Edits to a minibinder against a bacterial HIT domain-containing protein

Target sequence: MNSDFYCDSILSGRVPFVTIAESSGVLAFEHTQPTWEIHIVVIPKQHVRQLIEVQDAALFGEIFTLMSGIIMDRGFAETNYKIITNGGSYQSTQHLHFHLVSGKPLDPGNPAQSGEMMV

Starting binder sequence: QNYTIVKLTAEEEEALRALRPVARRIYRGRRTGSASPELMEVNRRKQLILQRALRRRQEEAAAAAQQ

This is the structural model for those sequences.
């Protein structure tokens, strides 16, 4: 019944997670149930539900700067990466999040490849 | 910009890379999309490697702050 799993579980510390990178307003952590060989979740720390609700463009700058830093540090530019954010009916958790993924999907025939389901 | 990234050693990168095909094989063998004990164990092993890197980073930051 929780509309913001990231605030209530990850940012609260109730669910264990491993930080990959962090800035003052943004957290990147290892997905708890990855659906890609490399699967990082990137979220604003403030509760922002959807992409279209972001009112301060500086937040987008902070989010993409952190993802670019991870891509460079991990060498994904030399291999591959995708950045995915699901909206509308594709978005199951009502907290803006980005999937930074690399390698192959673990189950290419599964419609849930985005990793939206969090546990 | 003011951000930090938990850097990995070459050994940590190698260990994580070795787990990728194992996870793929387990997924393929299940033929369904639900989590399994085997895949959860692979994810646990991955999390332990990443946690070691995070702890090392935190220890380095703590040591630097005391100097």
């Amino acid at each position: 019944m929780n509309s913001d799993f990231y605030c209530d579980s990850i940012l609260s510390g109730r669910v264990p997670f491993v930080t990959i990178a962090e800035s003052s307003g943004v957290l990147a952590f290892e997905h708890t149930q990855p659906t890609w060989e490399i699967h990082i979740v990137v979220i604003p720390k403030q509760h922002v539900r959807q992409l279209i609700e972001v009112q301060d463009a500086a937040l987008f700058g902070e989010i993409f700067t952190l993802m670019s830093g991870i891509i460079m540090d991990r060498g994904f530019a030399e291999t591959n990466y995708k950045i995915i954010t699901n909206g509308g009916s594709y978005q199951s958790t009502q907290h803006l999040h980005f999937h930074l993924v690399s390698g192959k999907p673990l189950d290419p025939g599964n419609p849930a490849q985005s990793g939206e389901m969090m546990v | 910009q003011n951000y930090t990234i938990v850097k990995l050693t070459a050994e940590e990168e190698e260990a994580l890379r070795a787990l990728r095909p194992v996870a793929r094989r387990i997924y393929r063998g299940r033929r369904t999309g639900s989590a399994s004990p085997e895949l959860m164990e692979v994810n646990r092993r991955k999390q332990l490697i990443l946690q070691r890197a995070l702890r090392r980073r935190q220890e380095e930051a703590a040591a630097a702050a005391q100097q």

All structures and outcomes here came from computational prediction, and none has been tested by experiment.

In trial 1, the predicted effect of I5Y+K7R+R24Y on binding was strongly unfavorable. In the starting design, which was the first baseline, binder I5 lay against target A21, G69 and D73, while K7 and R24 formed salt bridges with target D73 and E37. The variant could not be placed reliably on the target. Tyrosine may have been too bulky at position 5, and at 24 it removed a positive charge beside a target acid, but the edits could not be judged separately.

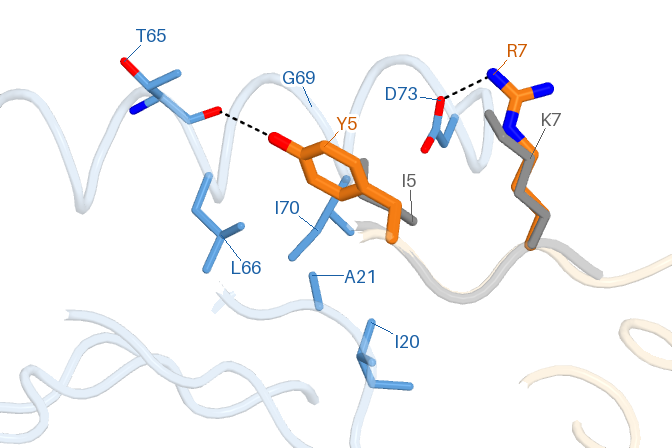
I5Y and K7R near target A21, G69 and D73, with old side chains in gray, new ones in orange and target residues in blue. Dashes in these pictures mark polar contacts in a single prediction; a bond that most other predictions lack is treated as absent in the text.

Trial 2, Q51V, gave a worse predicted binder. Q51, in the binder's second helix, had rested on target V18, which the shorter valine only grazed. Binder L54 also left target T19, although R28 gained a contact with target P108. Reach may have mattered more here than a hydrophobic side chain.

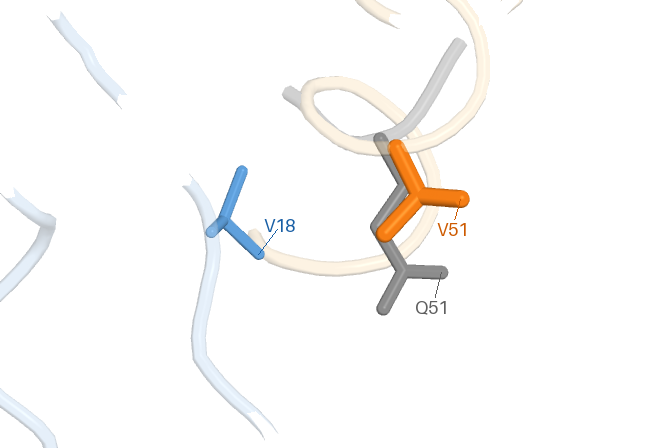
Q51V beside target V18.

In trial 3, I5Y+V6K+R20M was expected to weaken the complex greatly, and no dependable binding mode emerged. Binder V6 had lain against target I20, with its backbone hydrogen bonded to I20 and R74, and binder R20 had touched target E37 and I38. Lysine put a positive charge near target R74, and methionine removed one near E37. I5Y was shared with trial 1, which made it a suspect without isolating it.

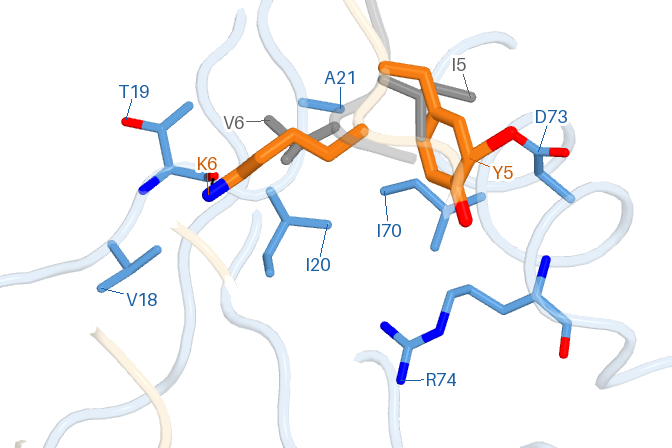
I5Y and V6K near target I20, A21, D73 and R74.

Trial 4 made one change to the binder, P21R, and the computed outcome was an improvement. Neither residue held a lasting contact with the target. Elsewhere, binder K7 settled against target D73 and binder K46 lost its salt bridge to target E30, so the contacts did not explain the gain. Proline cannot donate a backbone hydrogen bond, and replacing it may have steadied the first helix. P21R entered the baseline.

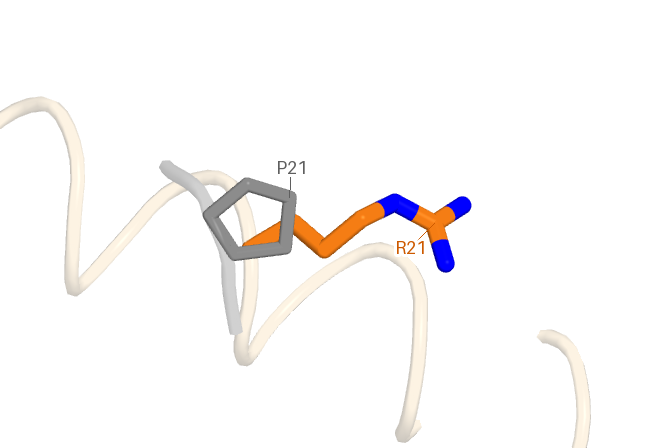
P21R, with no target residue close enough to be drawn.

With Y27K+M40T+L50G, in trial 5, binding was predicted to improve. Binder Y27 had lain on target L106 and D107, whereas the lysine hydrogen bonded to the backbone of target P34. T40 met target P16, where methionine had made no stable contact. Glycine at 50 gave up leucine's contacts with target I20 and E30 and only brushed V18.

The binder shifted on the target. Its R20 exchanged contact with target E37 for a salt bridge to E30, N43 reached target P16 and V6 reached target T19, while K7 and L8 lost their packing against target D73 and R74. Removing the leucine may have made room for this move, though no edit could be credited alone. All three were carried forward.

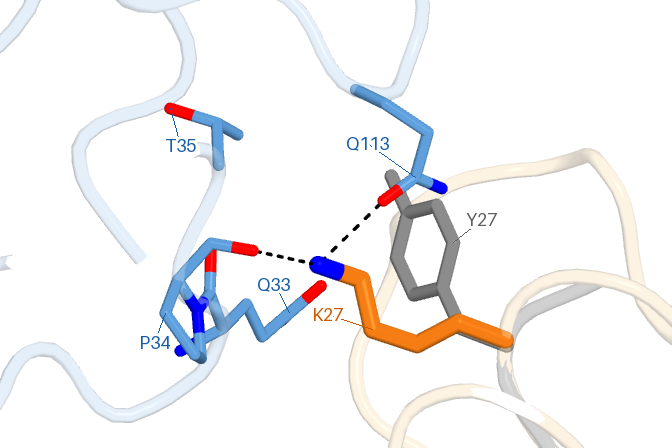
Y27K near target Q33, P34 and T35, with the old binder laid onto the new pose.

For trial 6, the model suggested that R20K+K27M+R28T left affinity lower than the baseline's. Lysine at 20 kept the salt bridge to target E30. Methionine at 27 lay against target Q33 but could not supply lysine's hydrogen bond to the P34 backbone, and threonine at 28 lost a faint contact with target D107. Binder N43 also lost its hydrogen bond to the backbone of target T32. The missing polar contacts along this target loop were a plausible cause.

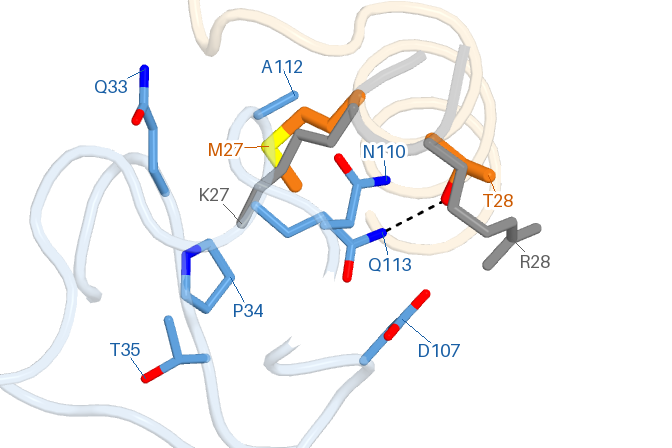
K27M and R28T near target Q33, P34 and D107.

In trial 7, the computed effect of Y3F+V6A on binding was very unfavorable, leaving the binder's placement uncertain. Binder Y3 had nestled against target S23, T65, L66 and G69, and V6 against target T19 and I20. Phenylalanine kept the ring but dropped the hydroxyl, and alanine offered less nonpolar surface. Either loss, or both, could have loosened the binder's N-terminal segment.

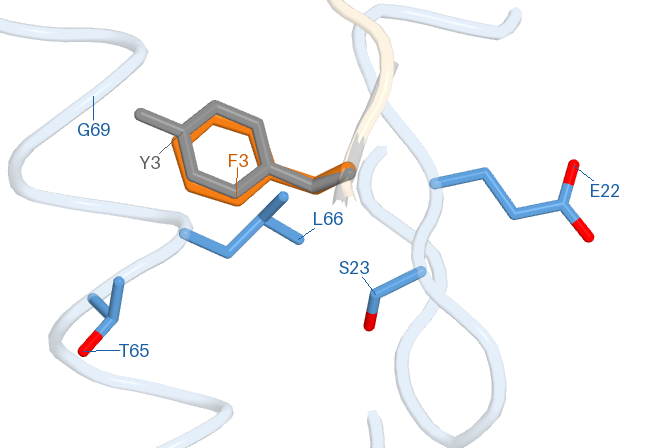
Y3F among target S23, T65, L66 and G69.

Trial 8, R20H+G33L, produced a much worse binder in the prediction. Histidine at 20 still touched target E30 and hydrogen bonded to it, but the salt bridge was gone, as fits a shorter, mostly neutral side chain. Binder L33 made a backbone hydrogen bond to target Q33, which glycine had only skimmed, and binder N43 left target P16. The lost charge pair was a likely contributor, although replacing a flexible glycine could also have strained the binder's loop.

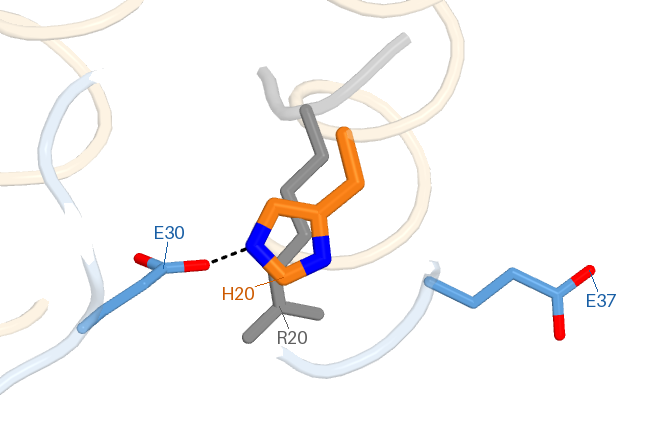
R20H near target E30 and E37.

In trial 9, T32I was expected to leave the complex about as strong as before. Threonine at this position in the binder's loop had no consistent target contact, and isoleucine only just reached target N110. The added nonpolar surface apparently found little to cover, and the edit was not kept.

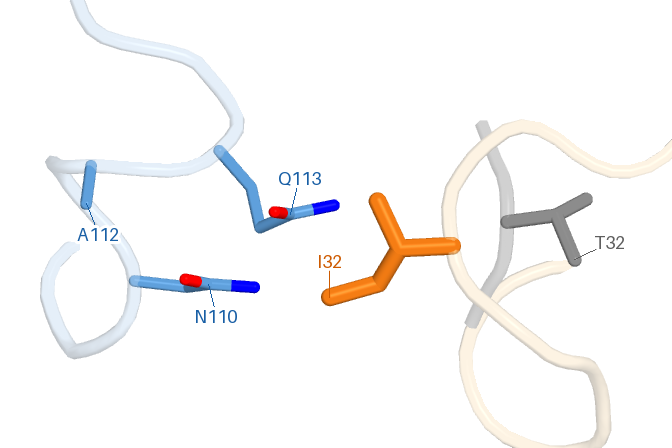
T32I near target N110, A112 and Q113.

Trial 10 changed the binder by V6L+S34P, and the predicted result was an improvement. Leucine kept valine's contact with target I20 and the backbone hydrogen bonds to I20 and R74, but no longer lay against T19. Proline at 34, like serine, scarcely met target Q33. The gains came elsewhere, with binder R20 against target I38, A35 against target Q33 and K46 against target E30, while K27 lost its hydrogen bond to the target P34 backbone. Proline may have stiffened the loop, or leucine may have seated the N-terminal segment better. Both joined the baseline.

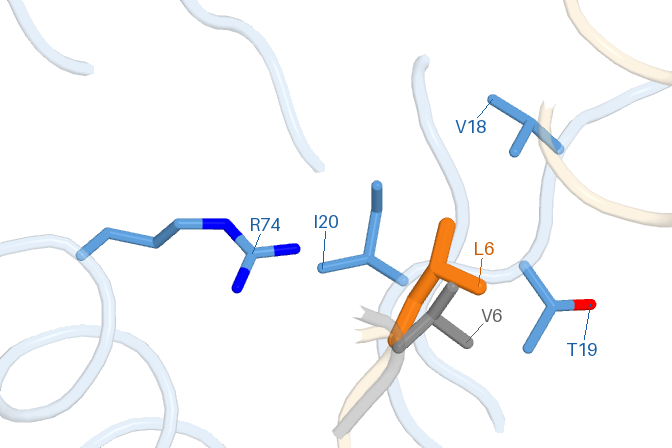
V6L near target T19, I20 and R74.

With T4R+R17I+G50L, in trial 11, binding would probably have been severely compromised, and the model found no trustworthy arrangement of the complex. Binder T4 had paired with target E22 through backbone hydrogen bonding, which arginine could in principle also provide, and R17 had no regular target contact. G50L restored a large side chain near target V18, where the shifted binder may no longer have had room for it. The cause remained unresolved.

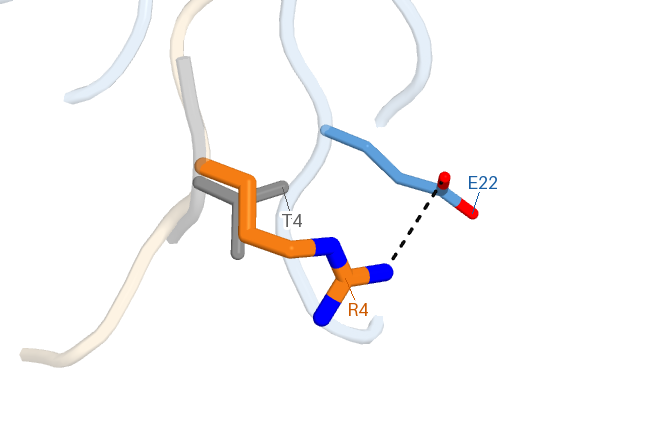
T4R beside target E22.

In trial 12, the model suggested that L16H+R20Y+Q47L left affinity far lower. Histidine at 16 hydrogen bonded to target E30, which leucine had hardly reached, but tyrosine at 20 gave up the E30 salt bridge and lay against target E37 and L106. Leucine at 47 kept contact with target P16 and F17 and added V18, yet lacked glutamine's hydrogen bond to the F17 backbone. The binder moved, and its G33, A35 and L39 let go of target Q33. The new contacts apparently did not compensate for the polar ones that had helped position it.

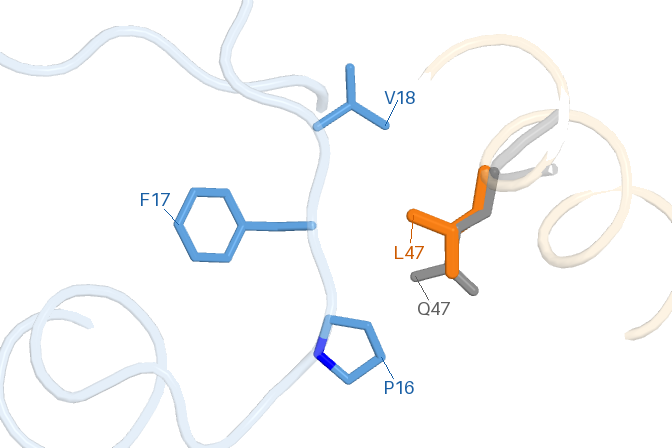
Q47L near target P16, F17 and V18, with the old binder laid onto the new pose.

In trial 13, the predicted effect of L39Y+Q51M on binding was essentially null. Tyrosine at 39 kept leucine's contact with target Q33 and added a hydrogen bond to the backbone of target T32. Neither residue at 51 engaged the target in this pose. Binder R20, A35 and N43 lost packing against target I38, Q33 and T32 respectively, which may have offset the new bond. The baseline was unchanged.

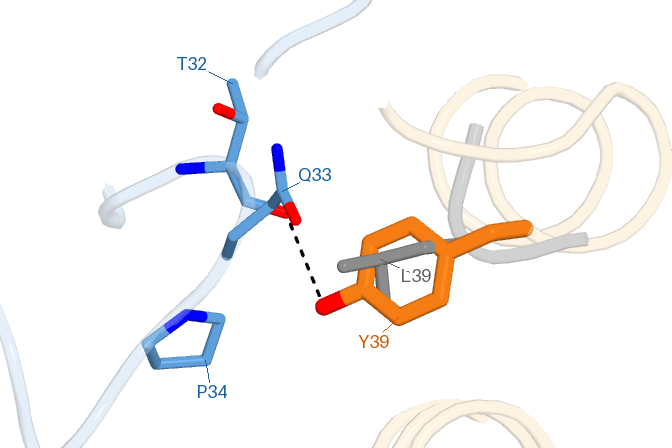
L39Y near target T32, Q33 and P34.

Trial 14, K46R, gave a far worse predicted binder. Arginine preserved the salt bridge to target E30 and the contact with V18, but did not lie against E30 as lysine had. Binder R20 lost target I38, and binder G33 and A35 lost target Q33, while L54 regained target T19. The broader guanidinium group may have nudged the second helix out of place. Keeping the charge was not sufficient here.

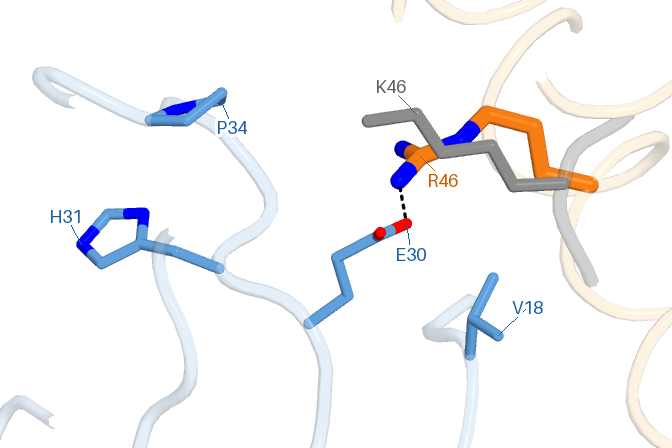
K46R near target V18, E30, H31 and P34.

In trial 15, R28N+N43L+G50K was expected to weaken the complex sharply, and its geometry could not be established. In the baseline, binder R28 and N43 hydrogen bonded to the backbone of target Q33 and T32 respectively, and N43 also lay against target P16 and T32. Asparagine at 28 was perhaps too short to reach, leucine at 43 had no polar group to offer, and lysine again filled the space at 50. Any of these could have contributed.

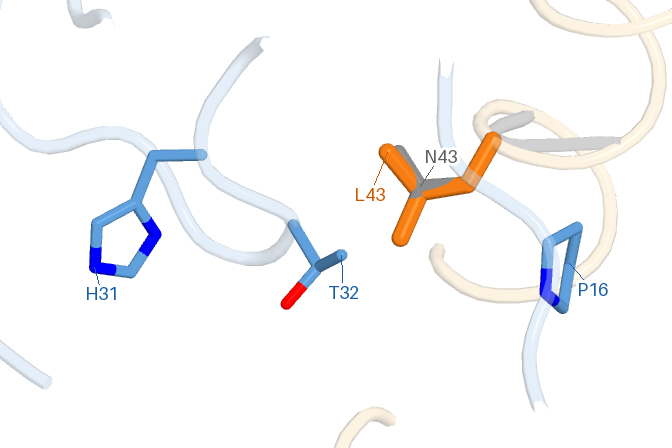
N43L near target P16, H31 and T32, with the variant laid onto the earlier design's pose.

Trial 16 introduced L39Y+G50L, and the computed outcome was a steep decline. Leucine at 50 lay against target V18 and E30, and the binder shifted. Its Y39 left target Q33 for L106 and a hydrogen bond to the P34 backbone, its R20 lost the salt bridge to target E30, and its G33 lost the hydrogen bond to target Q33. Because L39Y had been tolerated in trial 13, G50L was the likelier cause. The leucine, present in the starting design, seemed to conflict with the pose adopted since.

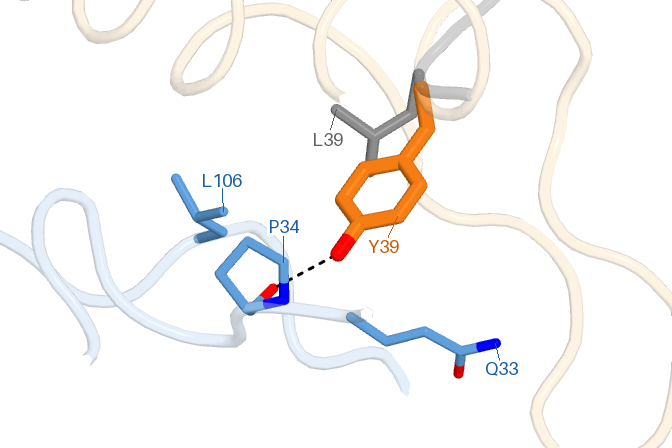
L39Y near target Q33, P34 and L106, with the old binder laid onto the new pose.

With T4Q+R31A, in trial 17, binding would probably have been untouched. Glutamine at 4 kept the backbone pairing with target E22, an interaction that needs no particular side chain. Alanine at 31 rested on target M117, which arginine had only grazed. Binder Q1 reached target E62, and binder G29 and R30 made backbone hydrogen bonds to target Q33. These additions brought no clear predicted benefit, and neither edit was kept.

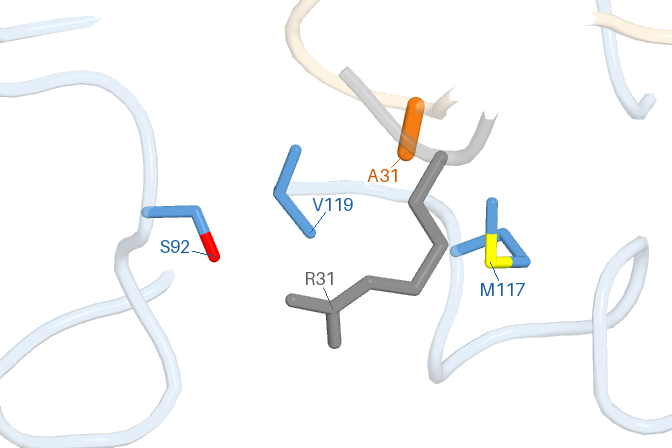
R31A near target S92, M117 and V119.

In trial 18, the model suggested that P34S+L39Y+E59A left affinity about where it was. The restored serine touched target Q33 and hydrogen bonded to it, Y39 again bonded to the target T32 backbone, and position 59 stayed clear of the target. Binder K27 recovered its bond to the target P34 backbone, while R20, A35 and N43 lost the same contacts as in trial 13. Proline at 34 thus appeared dispensable in this combination, hinting that V6L had mattered in trial 10. The baseline stood.

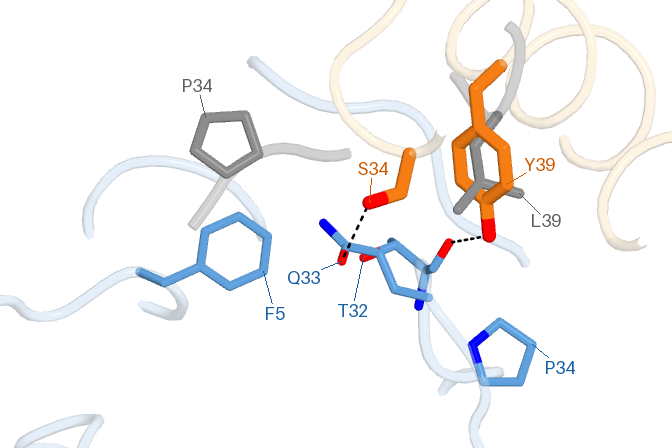
L39Y and P34S near target F5, T32, Q33 and P34.

In trial 19, the predicted effect of Y3N on binding was strongly unfavorable. Tyrosine had spanned target S23, T65, L66 and G69, whereas asparagine kept only L66. A small polar side chain seemed unable to cover this patch as the ring had. The phenylalanine of trial 7, made together with V6A, left open whether the hydroxyl was also needed.

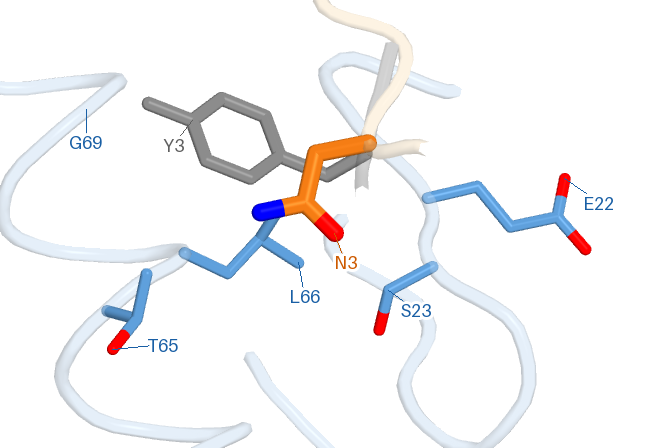
Y3N among target S23, T65, L66 and G69.

The best design overall was the baseline from trial 10, carrying V6L+P21R+Y27K+S34P+M40T+L50G. It was predicted to bind far better than the starting design, with a confidently modelled interface.

Final binder sequence: QNYTILKLTAEEEEALRALRRVARRIKRGRRTGPASPELTEVNRRKQLIGQRALRRRQEEAAAAAQQ

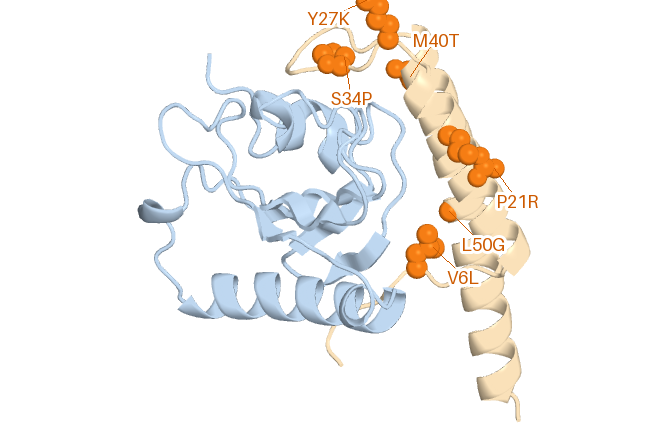
The final complex, with the target in pale blue, the binder in pale orange and side chains that differ from the start as orange spheres.

Against this target, the predictions favored an N-terminal binder segment that paired its backbone with target I20 and E22 through positions 6 and 4. It carried tyrosine at 3 against target S23, T65, L66 and G69, aliphatic side chains at 5 and 6, and lysine at 7 facing target D73. Positive charges at binder R20 and K46 met target E30, and R24 met target E37. Binder R28, N43 and Q47 supplied hydrogen bonds to the backbone of target Q33, T32 and F17, while T40, N43, R44 and Q47 gathered around target P16. The favored pose had glycine at binder position 50, and arginine was preferred to proline at 21. Binder positions 31, 32, 39 and 59 tolerated the changes tried.

The clearest predicted liabilities, each seen as a single edit, were asparagine at 3, arginine at 46 and, in the starting pose, valine at 51. Evidence from combined edits also argued against tyrosine at 5, an uncharged residue at 20, nonpolar replacements at 43 and 47, and a large side chain at 50 once the binder had shifted.